# Editing a minibinder against a Sporosarcina DUF1934 protein

The surface this binder covers is made of β-strands and the loops between them. It belongs to a DUF1934 domain-containing protein from Sporosarcina, and it mixes aromatic and aliphatic side chains with polar and charged ones. The binder, 75 residues long, meets it with a strand, two helices and neighboring loops.

Target sequence: MGTQNSAVPVKIKLKSAIQHPGQETDVYELETEGTIVEKAGNRYLHYEEEQNRELIKTMIKLNPDDALVMRTGAIRMRLPLELNGRRTGTYANGPLAMDLLVVTKALSVKNEQTTGEFHVHYDMHSEQSLLGTYQLTIHYAEGTL

Starting binder: MPRRRREGKPYINITLRLRDSESGEYVDYNYPLYPDDPEDIRLRRYLIRYAKEQMKGSGPENRELLRVFLERLER

A model of the two together, with the target as the first chain:
């Protein structure tokens, strides 16, 4: 009852769409399990995935005005997502590092009793060049039912 | 440690994330790679190989960012 990090198990259905300049949209889907943790008035979604047999842990701050996507493990990434804003993010993979500029065009967090949806649409730049346009949609539902 | 630039010589500028042996923390360094420096040629080849190996089995987000590194290392 006095849980500092009470974690609620969830099932996650994630769809990521990436459009590179002048190319068709590349779509990536993931179904996995994770947790939601409430702390200091914010909700955080946690999940893991493997890429190239290496673990990547993701945390998403589910805030409709100022969200954050953080990845650790095989890569390290910080994507601050401020609705209608421009924020600096970071990416690293081993010795390779890059600053990112994240221009968030849409951001929403919808919650119902046992389910929720996170959606973000953003442009990502590096060295003043548009790398691509990203849309991330995550549906999460308490996994016991 | 920042690496000094050589006056008037062309270079490829990259950011390297290296572990500080004293603190154990990772620090980003701005690193000029000179195409005529043997040590820099070796490092550039290593970084290209590293990026290519990491792209294998990566998801599209990670793969795209690694491709950007390759473009910068090969320019």
């Amino acid at each position: 009852m006095g849980t500092q990090n009470s974690a609620v198990p969830v099932k996650i259905k994630l769809k990521s769409a990436i459009q590179h300049p002048g190319q068709e949209t590349d779509v990536y889907e993931l179904e996995t399990e994770g947790t939601i943790v409430e702390k200091a008035g914010n909700r955080y979604l946690h999940y893991e995935e493997e890429q190239n047999r290496e673990l990547i842990k993701t945390m998403i701050k589910l805030n409709p005005d100022d969200a954050l996507v953080m990845r650790t493990g095989a890569i390290r990434m910080r994507l601050p997502l401020e609705l209608n804003g421009r924020r600096t993010g970071t990416y690293a993979n081993g010795p390779l590092a890059m600053d990112l500029l994240v221009v968030t065009k849409a951001l929403s967090v919808k919650n119902e009793q046992t389910t929720g949806e996170f959606h973000v649409h953003y442009d990502m730049h590096s060295e003043q060049s548009l790398l691509g346009t990203y849309q991330l949609t995550i549906h999460y539902a308490e996994g016991t039912l | 440690m920042p690496r000094r630039r050589r006056e008037g010589k062309p270079y490829i500028n990259i950011t390297l994330r290296l572990r500080d042996s004293e603190s154990g923390e990772y620090v980003d360094y701005n690193y000029p790679l000179y195409p005529d420096d043997p040590e820099d040629i070796r490092l550039r080849r290593y970084l290209i190989r590293y990026a290519k190996e990491q792209m294998k089995g990566s998801g599209p987000e990670n793969r795209e960012l690694l491709r950007v590194f390759l473009e910068r290392l090969e320019r």

All structures and binding outcomes here are computed, with no experiment behind them. Each trial edits the best design so far, called the parent sequence, and is compared with it. Edited positions always belong to the binder.

## Trial 1: Tyr50Lys/Arg63Gly

Tyr50, in the first helix, lies against target residues Asn93 through Leu96, hydrogen bonding to Asn93 and the Gly94 backbone. Arg63, in the second helix, forms a salt bridge with the target's Asp26.

With these edits, the binder is predicted to hold the target more loosely. Lys50 touches only Pro95, and the salt bridge disappears. Losing the ring's broad contact could explain this, as could placing a flexible glycine in a helix. Both edits are dropped.

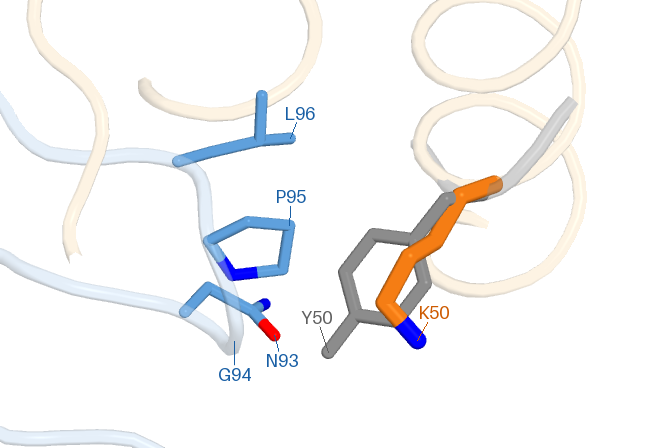
Tyr50Lys beside target Asn93, Gly94, Pro95 and Leu96, with the old side chain gray, the new one orange and target residues blue. Throughout, dashed lines are the polar contacts of just the one model drawn; a bond that most other predictions lack is treated as absent in the text.

## Trial 2: Tyr46Met/Arg75Asn

Tyr46, in the first helix, grazes the target's Pro95, while the terminal Arg75 pairs with its Glu127.

The combination is predicted to be binding-neutral. Neither new residue keeps a steady target contact, suggesting that this salt bridge at the chain's end is dispensable. The parent sequence stays.

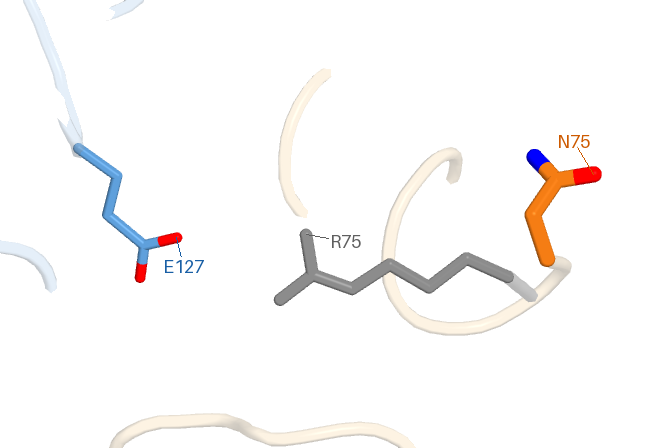
Arg75Asn with target Glu127.

## Trial 3: Arg17Phe/Leu65Tyr

Arg17, in the first strand, makes a backbone hydrogen bond to the target's Pro95 and sits near its like-charged Arg76. Leu65, in the second helix, rests on the target's Tyr91.

The predicted effect on binding is strongly detrimental. Phe17 keeps the backbone bond and leans on Arg76, while Tyr65 reaches target Met77, Tyr91, Leu100, Met124 and Leu131. The binder's Glu61 shifts off Met77 and its Arg63 loses Asp26, so the bulky tyrosine may be displacing the helix, though Phe17 could share the blame. Neither edit is kept.

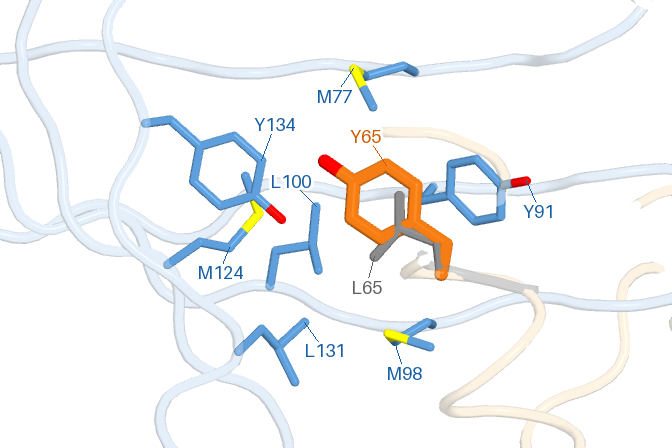
Leu65Tyr among target Met77, Tyr91, Met98, Leu100, Met124, Leu131 and Tyr134.

## Trial 4: Leu47Phe/Leu65Ala

Leu47, in the first helix, covers the target's Pro95 and Leu96, and Leu65 again starts against Tyr91.

If these edits are made, binding is expected to be much poorer. Both replacements keep the same partners, so the contacts explain little. Alanine may underfill a hydrophobic space, or phenylalanine may crowd its surroundings. The pair is discarded.

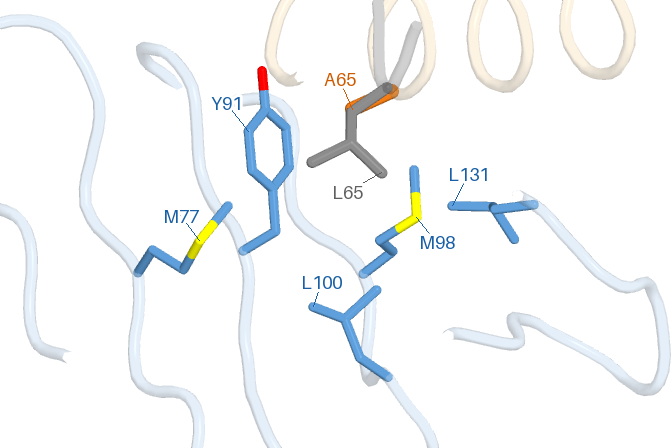
Leu65Ala with target Met77, Tyr91, Met98, Leu100 and Leu131.

## Trial 5: Leu16Pro/Arg72Tyr

Leu16, in the first strand, brushes the target's Pro95. Arg72, in the second helix, hydrogen bonds to target Ser126 and forms a salt bridge with Glu127.

Should the binder carry both edits, its predicted affinity falls. Neither replacement holds a steady contact, and the backbone bonds from binder Thr15 and Arg17 to target Ala97 and Pro95 vanish. Proline lacks a backbone NH and probably distorts the strand, while tyrosine cannot supply arginine's charge. Neither goes forward.

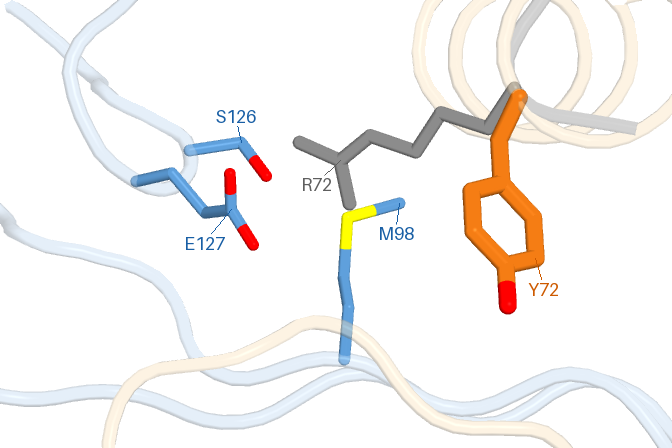
Arg72Tyr near target Met98, Ser126 and Glu127.

## Trial 6: Ser58Ala/Phe69Leu

Ser58, in the loop between the helices, barely reaches the target's Gln51. Phe69, in the second helix, sits against target Tyr91, Leu96, Ala97 and Met98.

This version is predicted to bind more tightly. Ala58 still only skims Gln51, Leu69 keeps the ring's partners except Ala97, and the binder's Asn62 gains a hydrogen bond to Gln51. A smaller hydrophobic side chain may let the helix settle better, although the edits are not tested separately. Both enter the parent sequence.

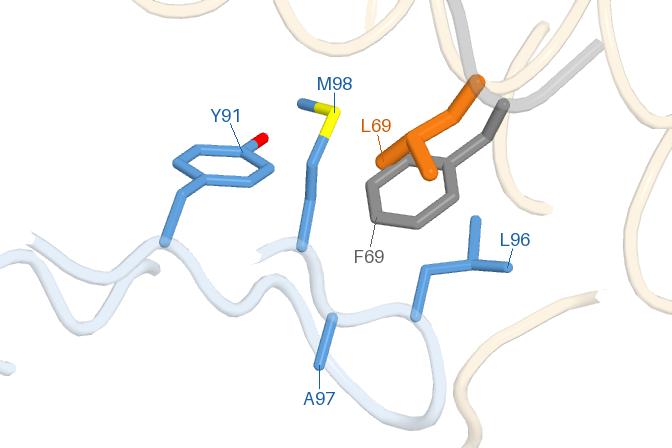
Phe69Leu against target Tyr91, Leu96, Ala97 and Met98.

## Trial 7: Asn13Pro/Asp28Ala

Asn13, in the first strand, has no steady target contact. Asp28, in the second, lightly touches the target's Ala97.

The pair is a predicted gain for binding. Neither new residue steadily contacts the target, though the binder's Arg72 adds a hydrogen bond to the Ser126 backbone. The benefit may be indirect, perhaps from a stiffer strand or from removing a charge near a nonpolar surface. Both edits are carried forward.

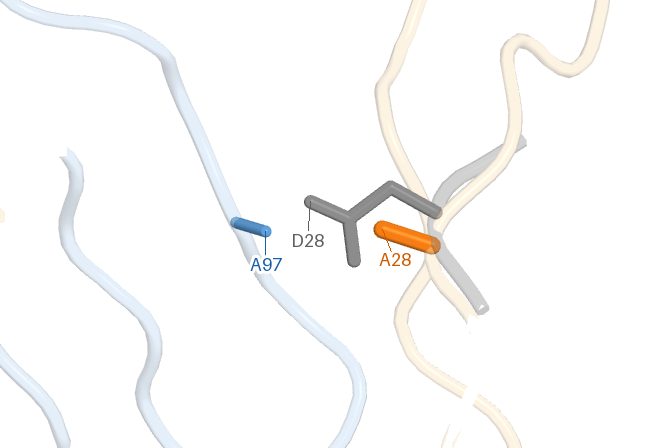
Asp28Ala near target Ala97.

## Trial 8: Arg17Tyr/Leu69Phe

Arg17 still bonds to the target's Pro95 backbone near Arg76, and Leu69 nestles against target Tyr91, Leu96 and Met98.

The computed effect on binding is unfavorable. Tyr17 keeps the backbone bond and rests on Pro95. Phe69 regains Ala97, but the binder's Leu65 loses Met98 and its Leu66 loses Asn93. This fits the idea that a ring at 69 props the helix away, though an aromatic at 17 may also cost something. The parent sequence is unchanged.

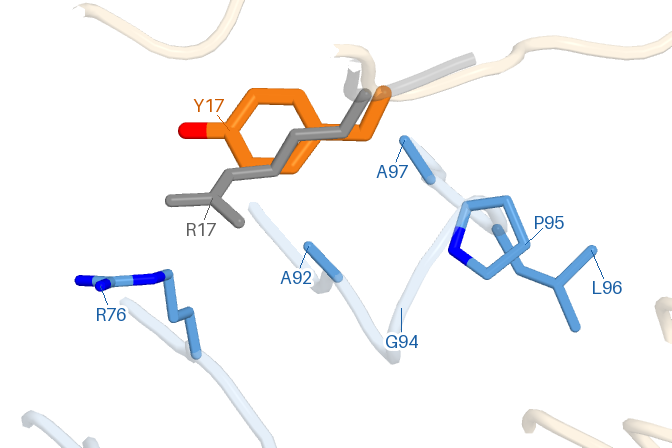
Arg17Tyr with target Arg76, Ala92, Gly94, Pro95, Leu96 and Ala97.

## Trial 9: Ser21Pro/Glu64Val

Ser21 lies in a loop without steady target contact. Glu64, in the second helix, touches and hydrogen bonds to the target's His20.

With both edits made, binding is expected to be comparable. Pro21 also makes no steady contact, and Val64 stays against His20 without the hydrogen bond, which seems to matter little. Neither is adopted.

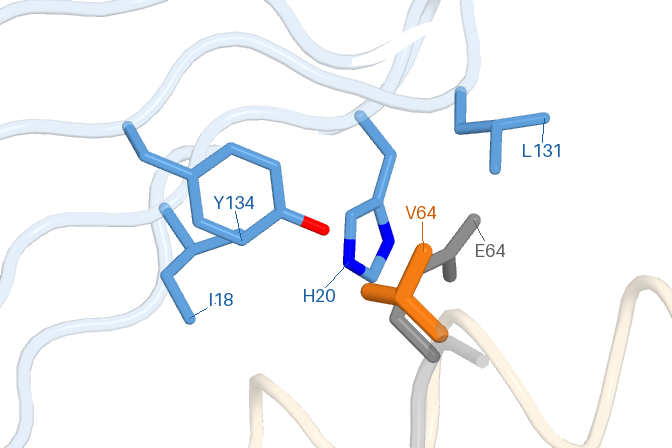
Glu64Val near target Ile18, His20, Leu131 and Tyr134.

## Trial 10: Leu65Ile/Leu73Val

In the second helix, Leu65 now contacts the target's Tyr91 and Met98, while Leu73 grazes its Leu96.

Should the binder carry this pair, its predicted affinity holds steady. Both replacements keep those contacts, although the backbone bond between binder Thr15 and target Ala97 is lost. Alongside the tyrosine and alanine trials, this suggests that position 65 suits a medium-sized aliphatic side chain. The parent sequence keeps its leucines.

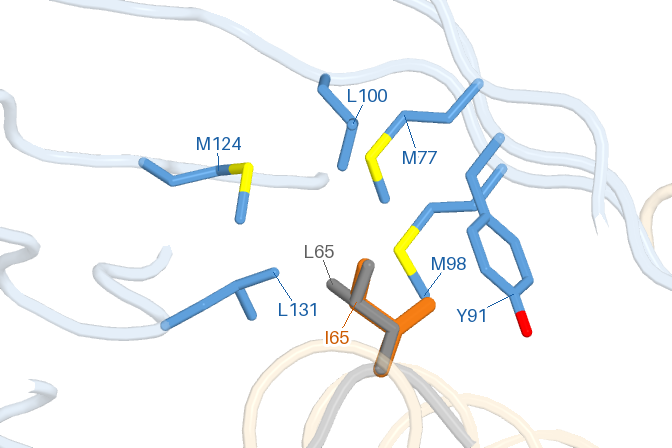
Leu65Ile among target Met77, Tyr91, Met98, Leu100, Met124 and Leu131.

## Trial 11: Gly57Ala/Pro60Asp

Gly57, between the helices, makes a backbone hydrogen bond with the target's Asn52. Pro60 opens the second helix against target Asp26 and Tyr28.

The edited binder is predicted to bind about as well as the parent sequence. Ala57 keeps a bond to Asn52 and adds backbone bonding and packing with target Arg53. Asp60 gives up proline's packing and sits near the like-charged Asp26. Gains and losses may cancel, and neither edit is retained.

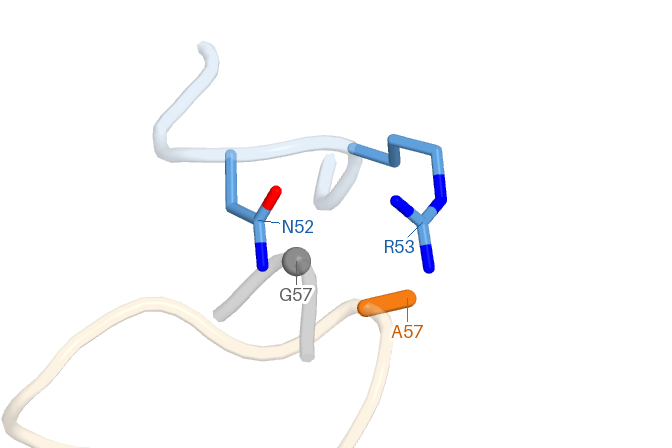
Gly57Ala beside target Asn52 and Arg53.

## Trial 12: Glu64Val

Here the edit to Glu64, the hydrogen-bonding partner of the target's His20, is made alone.

It is binding-neutral in the prediction. Valine again touches His20 without bonding to it, more direct evidence that this hydrogen bond is optional. Glu64 stays.

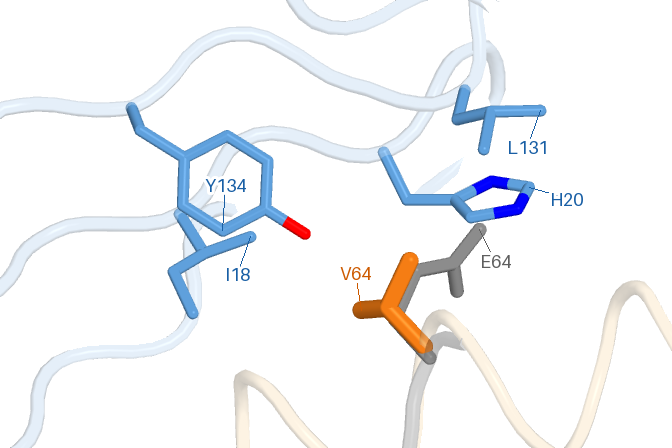
Glu64Val with target Ile18, His20, Leu131 and Tyr134.

## Trial 13: Leu73Phe

Leu73, late in the second helix, makes only glancing contact with the target's Leu96.

The predicted effect of phenylalanine is detrimental. The ring packs more fully on Leu96, but binder Thr15 and Tyr50 lose their hydrogen bonds to the target backbone at Ala97 and Gly94, and binder Leu66 leaves Asn93. Since valine appears tolerated here, extra bulk probably disturbs the surrounding fit. The edit is dropped.

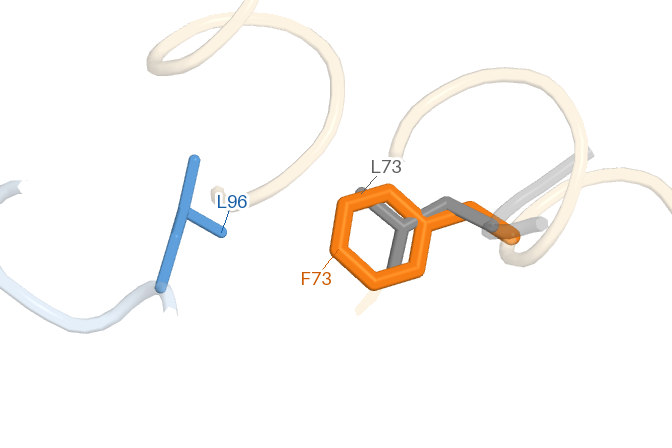
Leu73Phe next to target Leu96.

## Trial 14: Ala58Glu/Leu66Lys

Ala58 skims the target's Gln51 from the loop, and Leu66 rests on its Asn93 from the second helix.

If both are changed, binding is expected to be similar. Glu58 packs against Gln51 and makes a backbone hydrogen bond with it, while Lys66 only brushes target Tyr91 and Asn93. The binder's Tyr50 loses its bonds to Asn93 and Gly94, so those are either dispensable or offset by new loop contacts. The parent sequence stands.

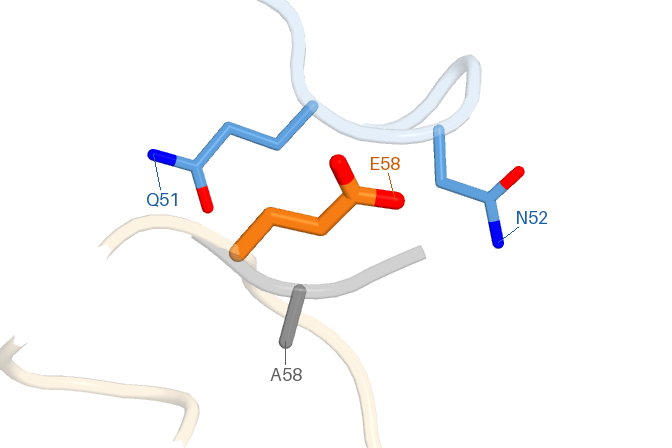
Ala58Glu beside target Gln51 and Asn52.

## Trial 15: Arg4Glu

Arg4, near the binder's N-terminus, has no steady contact with the target.

With glutamate there, predicted affinity stays level. Glu4 makes no steady contact either, so the reversed charge is probably too remote to matter. It is not kept.

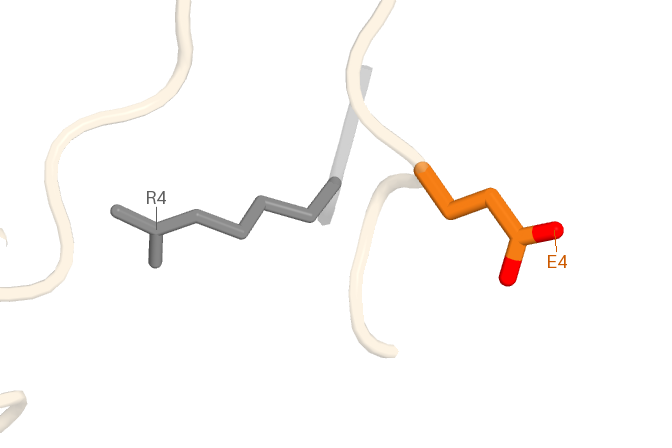
Arg4Glu, with no target residue close enough to be drawn.

## Trial 16: Ile14Met

Ile14 sits in the first strand without steadily touching the target.

The edited binder is predicted to bind more tightly. Met14 just reaches the target's Leu96, while binder Arg17 settles onto Pro95 and binder Asn62 gains a hydrogen bond to Asn93. Methionine's longer, flexible side chain may help the strand and helix seat together. The edit is kept.

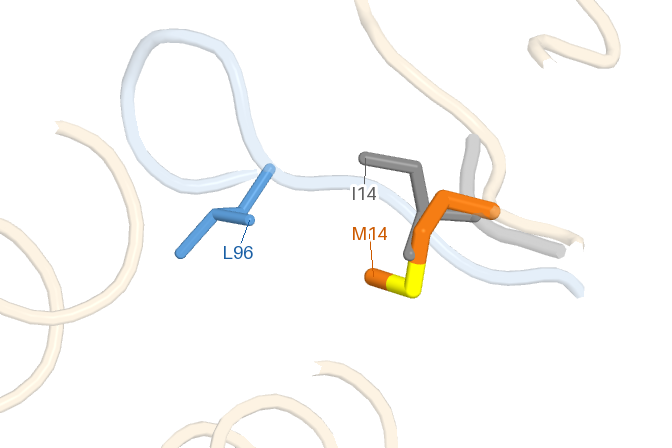
Ile14Met near target Leu96.

## The resulting binder and what the target wants

The best design carries Asn13Pro/Ile14Met/Asp28Ala/Ser58Ala/Phe69Leu. It is predicted to bind far better than the starting binder, with a confidently modelled interface.

Final binder: MPRRRREGKPYIPMTLRLRDSESGEYVAYNYPLYPDDPEDIRLRRYLIRYAKEQMKGAGPENRELLRVLLERLER

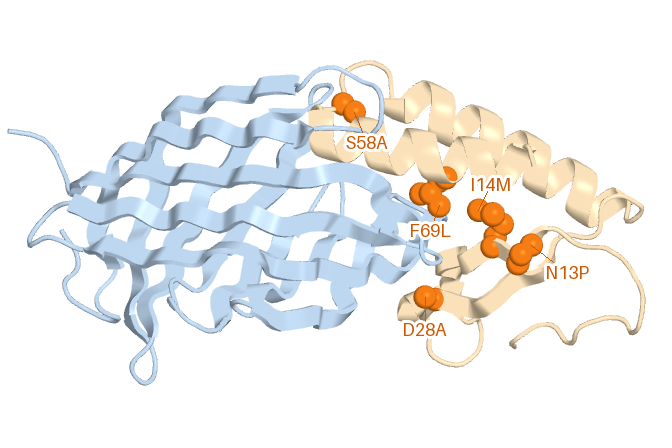
The whole final complex, with the target pale blue, the binder pale orange and side chains that differ from the start shown as orange spheres.

The predictions favor a snug hydrophobic fit over the target's Tyr91, Pro95, Leu96 and Met98. On the binder, that means leucine or isoleucine at 65, leucine at 47 and 69, leucine or valine at 73, and methionine at 14. They also favor keeping Thr15 and Arg17 paired by backbone with target Ala97 and Pro95, Tyr50 over the target's Asn93–Pro95 turn, and Arg72 facing its Ser126 and Glu127. The binder's Asn62 and Glu61 add polar links, though neither is edited. Pro13, Ala28 and Ala58 accompany predicted gains without much direct contact, while binder positions 4, 64 and 75 look tolerant.

The clearest thing to avoid is phenylalanine at 73. Evidence from paired edits also argues against rings at 17, 47, 65 and 69, alanine at 65, proline at 16 and glycine at 63. In these models, a side chain that fits its space tends to do better than one that simply touches more of the target.